Biochemist: The target is the small subunit of exodeoxyribonuclease 7, from Pseudomonadota.

Its sequence is: MSADVKAMSFEDALRELEQVVGKLERGEVPLDDSIALYERGAKLKKRCEAKLKEAEEKVAKLTLDGDGQPTGTEPLDG

The starting antibody Fv is: VH: QVQLVESGGGVVQPGRSLRLSCAASGFLFKYYDMHWVRQAPGKGLEWVAVIMSLVNFKYYADSVKGRFTISRDNSKNTLYLQMNSLRAEDTAVYYCAREQEVEDDVDYSLGIWGQGTMVTVSS VL: DIQMTQSPSTLSASVGDRVTITCRASQSISTNLAWYQQKPGKAPKLLIYKADKLQSGVPLRFSGSGSGTEFTLTISSLQPDDFATYYCQQARFLPTFGQGTKVEIK

Here is the predicted structure of the unmutated complex.
Amino acid sequence: MSADVKAMSFEDALRELEQVVGKLERGEVPLDDSIALYERGAKLKKRCEAKLKEAEEKVAKLTLDGDGQPTGTEPLDG
Amino acid sequence: QVQLVESGGGVVQPGRSLRLSCAASGFLFKYYDMHWVRQAPGKGLEWVAVIMSLVNFKYYADSVKGRFTISRDNSKNTLYLQMNSLRAEDTAVYYCAREQEVEDDVDYSLGIWGQGTMVTVSS
Amino acid sequence: DIQMTQSPSTLSASVGDRVTITCRASQSISTNLAWYQQKPGKAPKLLIYKADKLQSGVPLRFSGSGSGTEFTLTISSLQPDDFATYYCQQARFLPTFGQGTKVEIK
């Protein structure tokens, strides 16, 4: 029973995505299993994208000085 | 402010090659799947290709498979379509398009479109 | 490959009319159906995604419904700006488009 993608941590989603992509690139699965694996890979990819966008938006909203201390934020458009 | 601008279209002879570019701005380009869609004069829309974000998966319509190559350069926020062995039936306006943001689901709707660039293949 | 069939191909209507366009998929696509509007010489514009969700900036007179294999786009009161060609697209898998419906204002 696979974990619900919406509940996965970024690290777990990324790890499984790498496994799914590897299997699909190598052609190691039967066709029916490939369709299910492709669909799960798409969900994992969307989860990773959402987390990376969140993180990148938070970093853009924090303006860091040379010591890495927060000094302010600016919004990231997109 | 979100914008896609295609370029590189033109008139070419059958059998020749052409490369299209799509310049993206106003969003985090590297995190979006990007598509090419074409429309022959007076005809409907035909999906051509997709290149996915984060993973190196590329998929093509059967009509162009083996002749066209989709690629992206995330450092330049640019999508490309390399079109080889062009045929008269490839004559169309070519649009680049960005996937739609869909919460909590995978959906291949196309939310942002460029203005298109015309490719004419004729002798 | 999933085939999308629109009807009608061409539709004439008056300002103020309720207009309905239908789209049928050759197999179930759940609710993953998009509608686009295209005016001559312009790029398509997304109107509806996920069968019934209105894209930002699209007038409220546009609505969508359906699931599985049969879907509709409705314009509740046709306006002069709605003179265009409309395309459906299945979005559950790699995109395929319907052949289009041209809406002409009488």

Where does it sit?

Structural biologist: On a helical surface running from hydrophobic Leu17 and Val21 to charged Lys45, Glu49, Lys53 and Glu56. Target residues have no prefix, while H: and L: mark the binder's heavy and light chains, each numbered sequentially. All structures and binding outcomes here are computed, not measured.

Biochemist: What happens to affinity with H:Met52→Trp + H:Asp104→Trp?

Structural biologist: Predicted affinity rises, and this candidate becomes the current lead. H:Met52 rests against Lys45, whereas tryptophan also reaches Tyr38, Gly41 and Ala42. H:Trp104 trades Lys6 for Met1, Arg47 and Ala50, while H:Phe57 and H:Tyr108 gain contact with Tyr38. Broader packing probably helps, but neither edit can be credited alone.

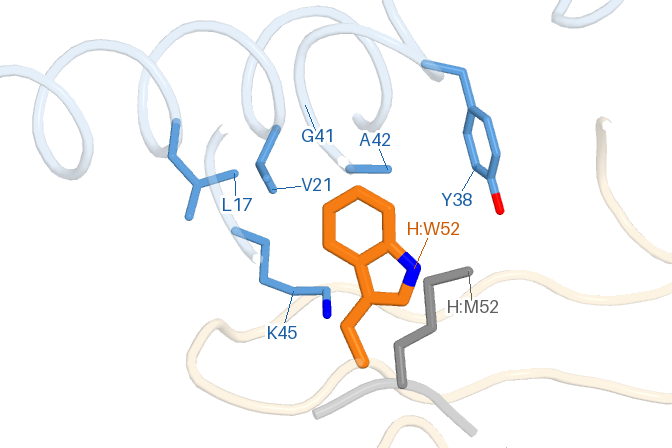
H:Met52→Trp, old side chain gray and new orange, with target residues including Tyr38, Gly41, Ala42 and Lys45 in blue. Dashes in these pictures mark polar contacts in a single prediction; the text counts only contacts that most of the models share.

Biochemist: Does H:Tyr31→Leu + L:Arg92→Asn improve binding, or is it a liability?

Structural biologist: It's a predicted liability. H:Leu31 keeps Leu52 but loses tyrosine's contact with Lys53 and hydrogen bond to Glu56. L:Asn92 only grazes Glu39, where arginine forms a salt bridge. Either loss could matter.

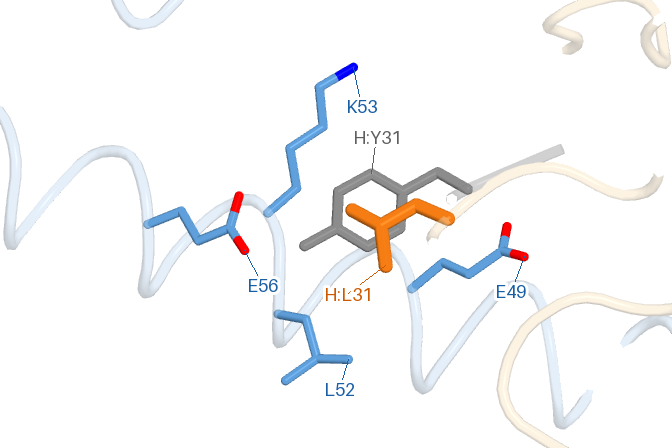
H:Tyr31→Leu beside Glu49, Leu52, Lys53 and Glu56.

Biochemist: What verdict would you give H:Val55→Gly + L:Leu94→Gly?

Structural biologist: Very unfavourable; modelled binding drops sharply. In the current lead, H:Val55 touches Leu17 and L:Leu94 touches Tyr38. The candidate cannot be placed reliably, perhaps because the glycines remove hydrophobic surface and loosen the loops.

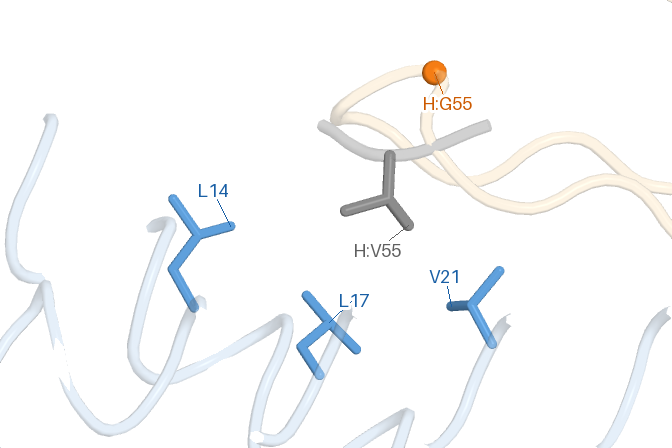
H:Val55→Gly near Leu14, Leu17 and Val21.

Biochemist: Should I expect H:Trp52→Leu to boost binding?

Structural biologist: No, expect a steep decline. No dependable binding arrangement emerges. Leucine presumably cannot span the surface from Tyr38 to Lys45, where tiny Gly41 leaves room for a broad ring.

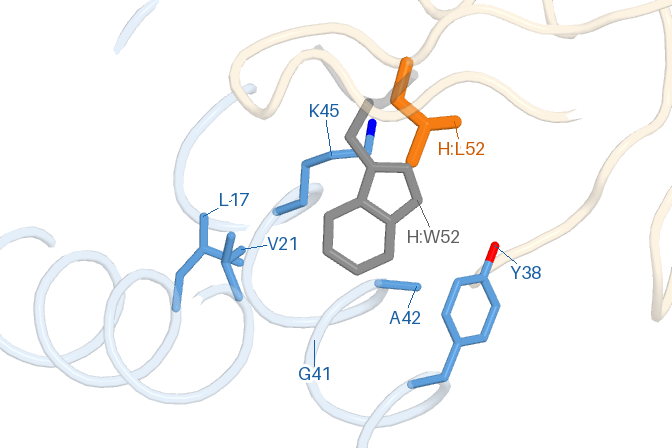
H:Trp52→Leu with Tyr38, Gly41, Ala42 and Lys45.

Biochemist: Is the binder improved by H:Tyr31→Trp + H:Phe57→Lys?

Structural biologist: It appears not; predicted binding is far worse, and the placement is uncertain. Lysine puts a charge where H:Phe57 meets Val21, Leu24 and Tyr38, and tryptophan lacks the hydroxyl that tyrosine can offer Glu56. The two effects cannot be separated.

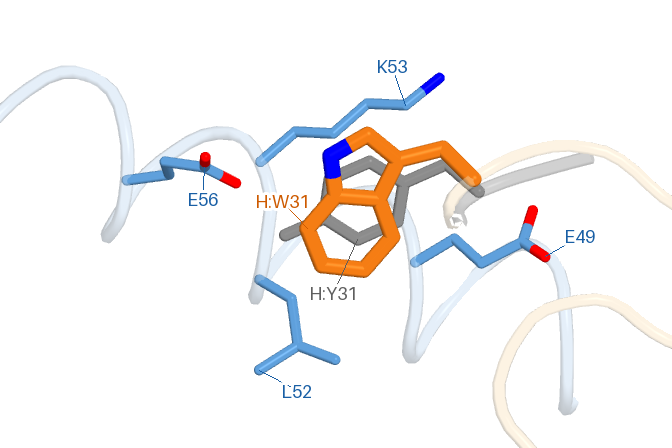
H:Tyr31→Trp, laid onto the earlier design's pose, with Glu49, Leu52, Lys53 and Glu56.

Biochemist: Would you label H:Phe57→Tyr + H:Val106→Trp gain, loss or neutral?

Structural biologist: Neutral in the predictions, so the current lead stays. H:Tyr57 keeps the ring's partners and adds Glu25, while H:Trp106 adds Glu39 to Ala42 and Lys43. Extra contact brings no evident net benefit.

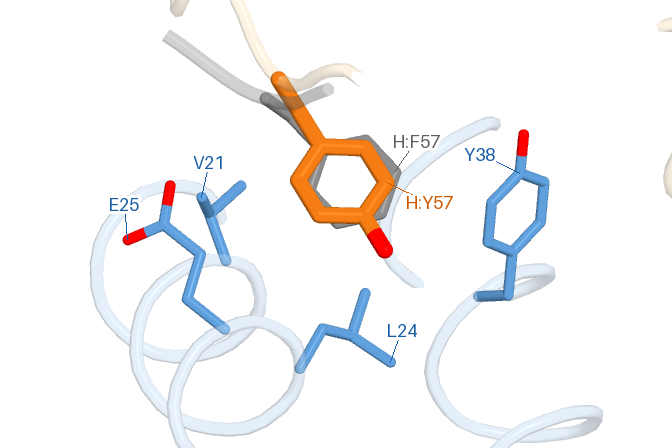
H:Phe57→Tyr beside Val21, Leu24, Glu25 and Tyr38.

Biochemist: What happens to affinity when H:Ser53→Arg is introduced?

Structural biologist: Computed affinity falls sharply. Serine hydrogen-bonds to both Lys45 and Glu49, while arginine yields no convincing complex. Its bulk may crowd the site, and its charge may repel Lys45.

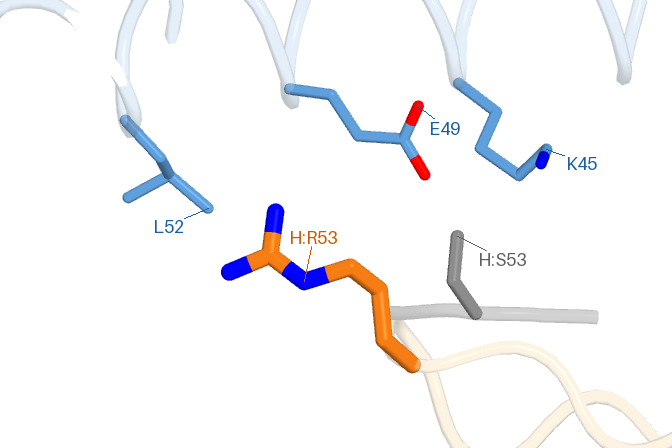
H:Ser53→Arg near Lys45, Glu49 and Leu52.

Biochemist: Is L:Phe93→Glu an improvement or a liability?

Structural biologist: A liability, as modelled. Phenylalanine lies against Ile35, whereas glutamate finds no lasting partner. A carboxylate is probably a poor match for that hydrophobic spot.

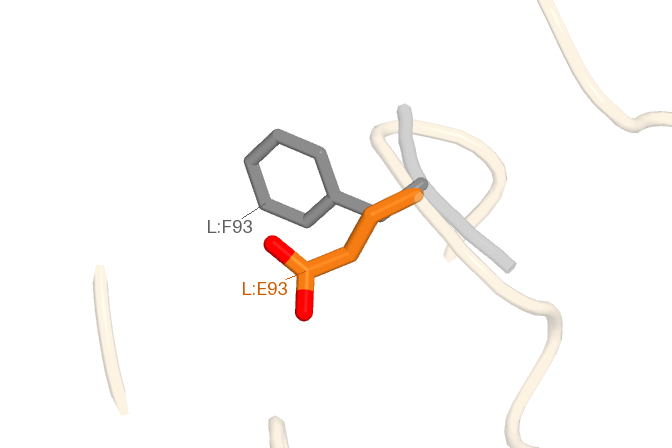
L:Phe93→Glu, with the old binder laid onto the new pose and no target residue close enough to draw.

Biochemist: What's your verdict on H:Leu28→Arg?

Structural biologist: Favourable; predicted binding goes up, making this the current lead. Leucine has no consistent target contact, but arginine forms a salt bridge with Glu56, a plausible source of the gain. Elsewhere, H:Trp52 gains a hydrogen bond to Tyr38, and H:Tyr108 meets Ala42.

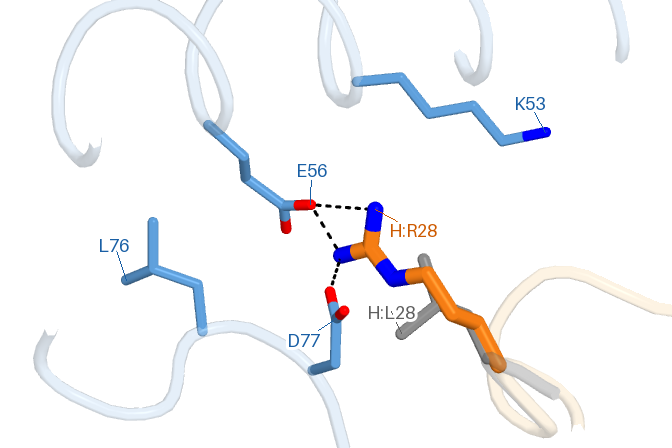
H:Leu28→Arg with Lys53, Glu56, Leu76 and Asp77.

Biochemist: Should I expect a boost from H:Tyr31→Gln?

Structural biologist: No, expect a large decline. Glutamine keeps the hydrogen bond to Glu56 but loses the ring's packing against Glu49, Leu52, Lys53 and Glu56. H:Lys30 also loses its salt bridge to Glu56, and hydrogen bonds from H:Trp52 to Tyr38 and H:Ser53 to Lys45 disappear. The ring seems to steady the wider interface.

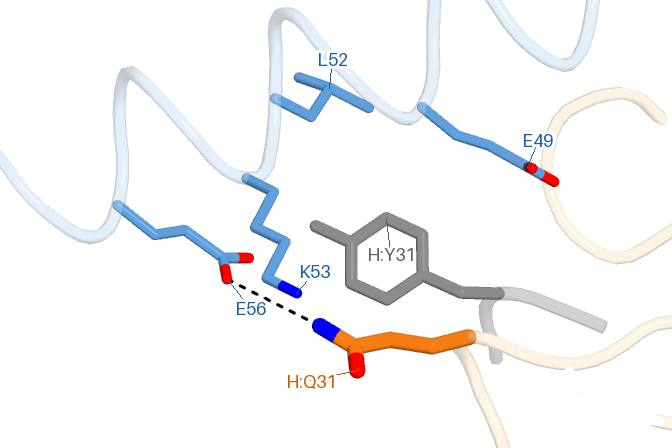
H:Tyr31→Gln beside Glu49, Leu52, Lys53 and Glu56.

Biochemist: Does H:Trp52→Phe make a better binder?

Structural biologist: It appears not; modelled binding worsens greatly, with no trustworthy placement. Tryptophan covers Val21, Tyr38, Gly41 and Lys45. Phenylalanine is smaller and its ring has no hydrogen-bond donor, so aromatic character alone seems insufficient.

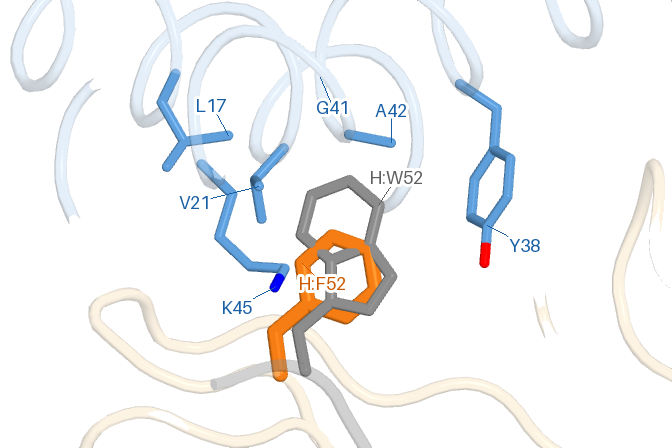
H:Trp52→Phe with Val21, Tyr38, Gly41 and Lys45.

Biochemist: Gain, loss or neutral for H:Tyr31→His + H:Asp33→Leu?

Structural biologist: A large predicted loss. Leucine cannot reproduce the salt bridge from H:Asp33 to Lys45, and histidine offers a smaller ring than tyrosine. With paired edits and no reliable structure, the cause remains uncertain.

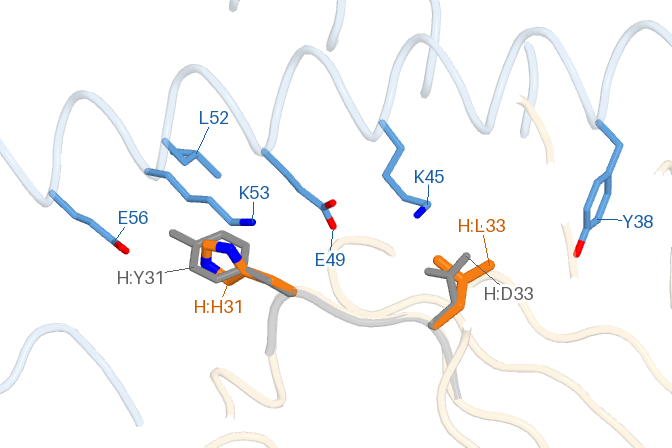
H:Tyr31→His + H:Asp33→Leu, laid onto the earlier design's pose, near Lys45, Glu49, Lys53 and Glu56.

Biochemist: How does affinity respond to H:Tyr108→Phe?

Structural biologist: Predicted affinity rises greatly, and this becomes the current lead. The ring stays against Tyr38 and Ala42 but gives up a hydrogen bond to Tyr38's backbone. The contacts alone don't explain the gain; perhaps burying the hydroxyl costs more than that bond repays.

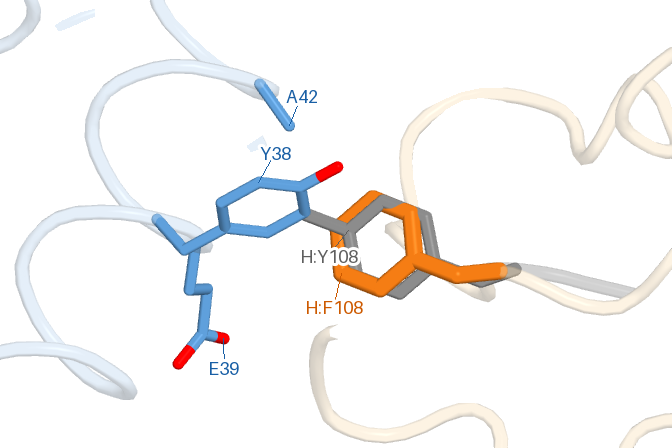
H:Tyr108→Phe beside Tyr38, Glu39 and Ala42.

Biochemist: Does H:Lys58→Pro help, or is it a liability?

Structural biologist: It's a severe liability in the predictions. The backbone hydrogen bond to Glu25 disappears, as do those from H:Val102 and H:Asp105 to Lys46. H:Phe57 leaves Tyr38, and H:Asp33 sits near the like-charged Glu49. Proline's constrained backbone may distort the loop.

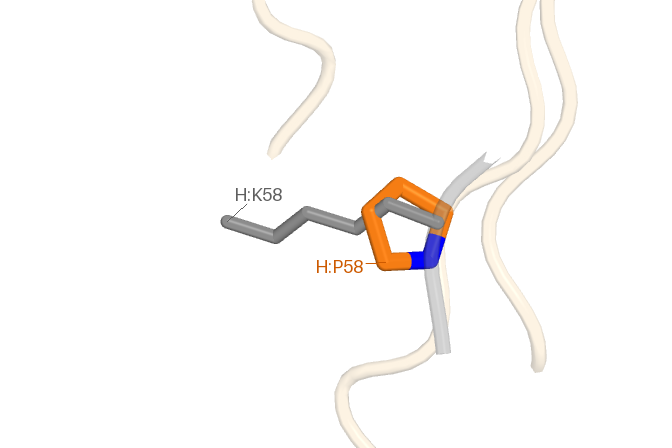
H:Lys58→Pro, with no target residue close enough to draw.

Biochemist: And your verdict on H:Val102→Leu?

Structural biologist: Neutral; computed binding is about flat, and the edit isn't kept. Both residues hydrogen-bond to Lys46 through the backbone, so the side chain may matter little. Nearby, H:Glu101 gains a salt bridge to Lys46 but approaches Glu49, possibly offsetting it.

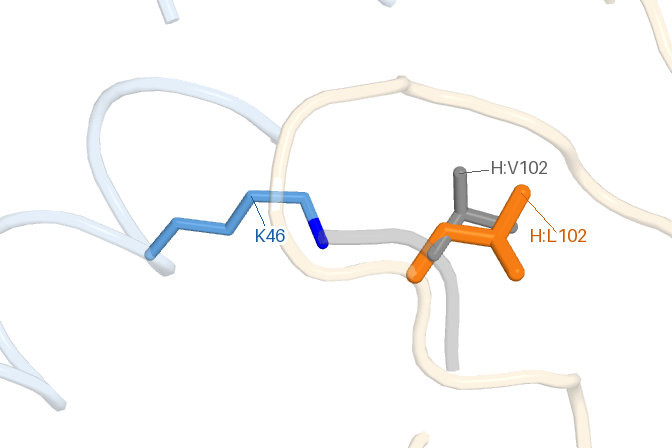
H:Val102→Leu beside Lys46.

Biochemist: Is H:Val106→Ile likely to boost binding?

Structural biologist: No, expect little change, so valine stays. Isoleucine keeps Glu39, Ala42 and Lys46 and adds Lys43. This position seems to accept extra bulk without rewarding it.

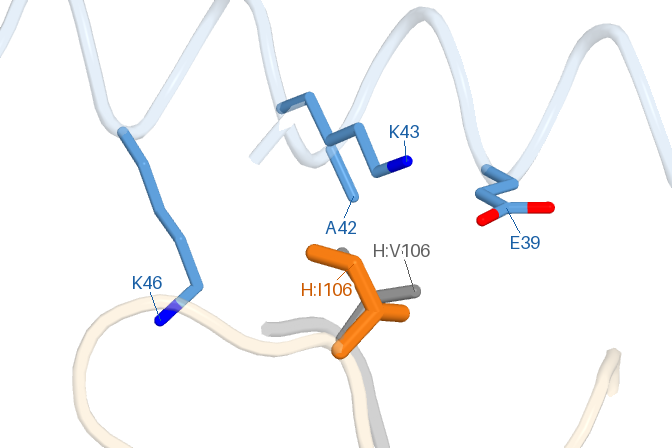
H:Val106→Ile with Glu39, Ala42, Lys43 and Lys46.

Biochemist: Is the binder improved by H:Lys58→Val?

Structural biologist: It appears not; predicted binding is much the same, and the current lead stands. Valine also loses the hydrogen bond to Glu25, along with the one from H:Asp105 to Lys46. That suggests proline's penalty stems from its backbone geometry more than from those lost bonds.

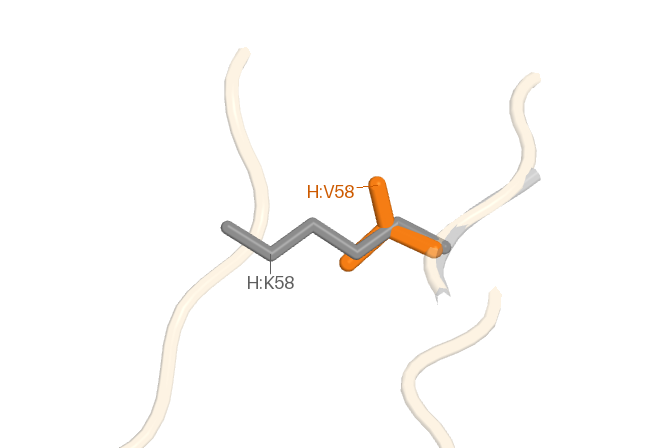
H:Lys58→Val, with no target residue near enough to show.

Biochemist: Which design comes out best overall?

Structural biologist: The one carrying H:Leu28→Arg + H:Met52→Trp + H:Asp104→Trp + H:Tyr108→Phe. It is predicted to bind far better than the start, with a confidently modelled interface.

Its sequence is: VH: QVQLVESGGGVVQPGRSLRLSCAASGFRFKYYDMHWVRQAPGKGLEWVAVIWSLVNFKYYADSVKGRFTISRDNSKNTLYLQMNSLRAEDTAVYYCAREQEVEWDVDFSLGIWGQGTMVTVSS VL: DIQMTQSPSTLSASVGDRVTITCRASQSISTNLAWYQQKPGKAPKLLIYKADKLQSGVPLRFSGSGSGTEFTLTISSLQPDDFATYYCQQARFLPTFGQGTKVEIK

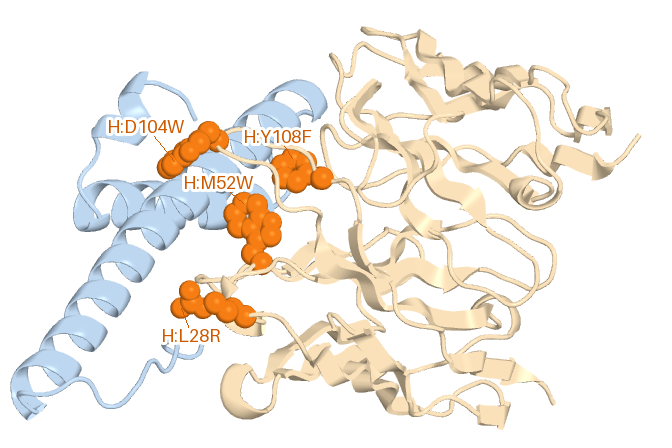
The whole final complex, target pale blue and binder pale orange, with side chains that differ from the start as orange spheres.

Biochemist: So what does this target want from a binder?

Structural biologist: The predictions favour aromatic packing around Tyr38: tryptophan at H:52, phenylalanine over tyrosine at H:108, and phenylalanine at L:93, beside Ile35. At the charged end, they favour arginine at H:28 for Glu56, tyrosine at H:31 for both packing and hydrogen bonding, and small, polar serine at H:53 for Lys45 and Glu49.

Paired edits suggest, less firmly, keeping an aromatic ring at H:57, hydrophobic side chains at H:55 and L:94, and the salt bridges of H:Asp33 and L:Arg92. Modest hydrophobic swaps at H:102 and H:106 look tolerated. The predictions argue against shrinking H:Trp52, removing the ring of H:Tyr31, placing arginine at H:53 or proline at H:58, and putting charges against the target's hydrophobic patches.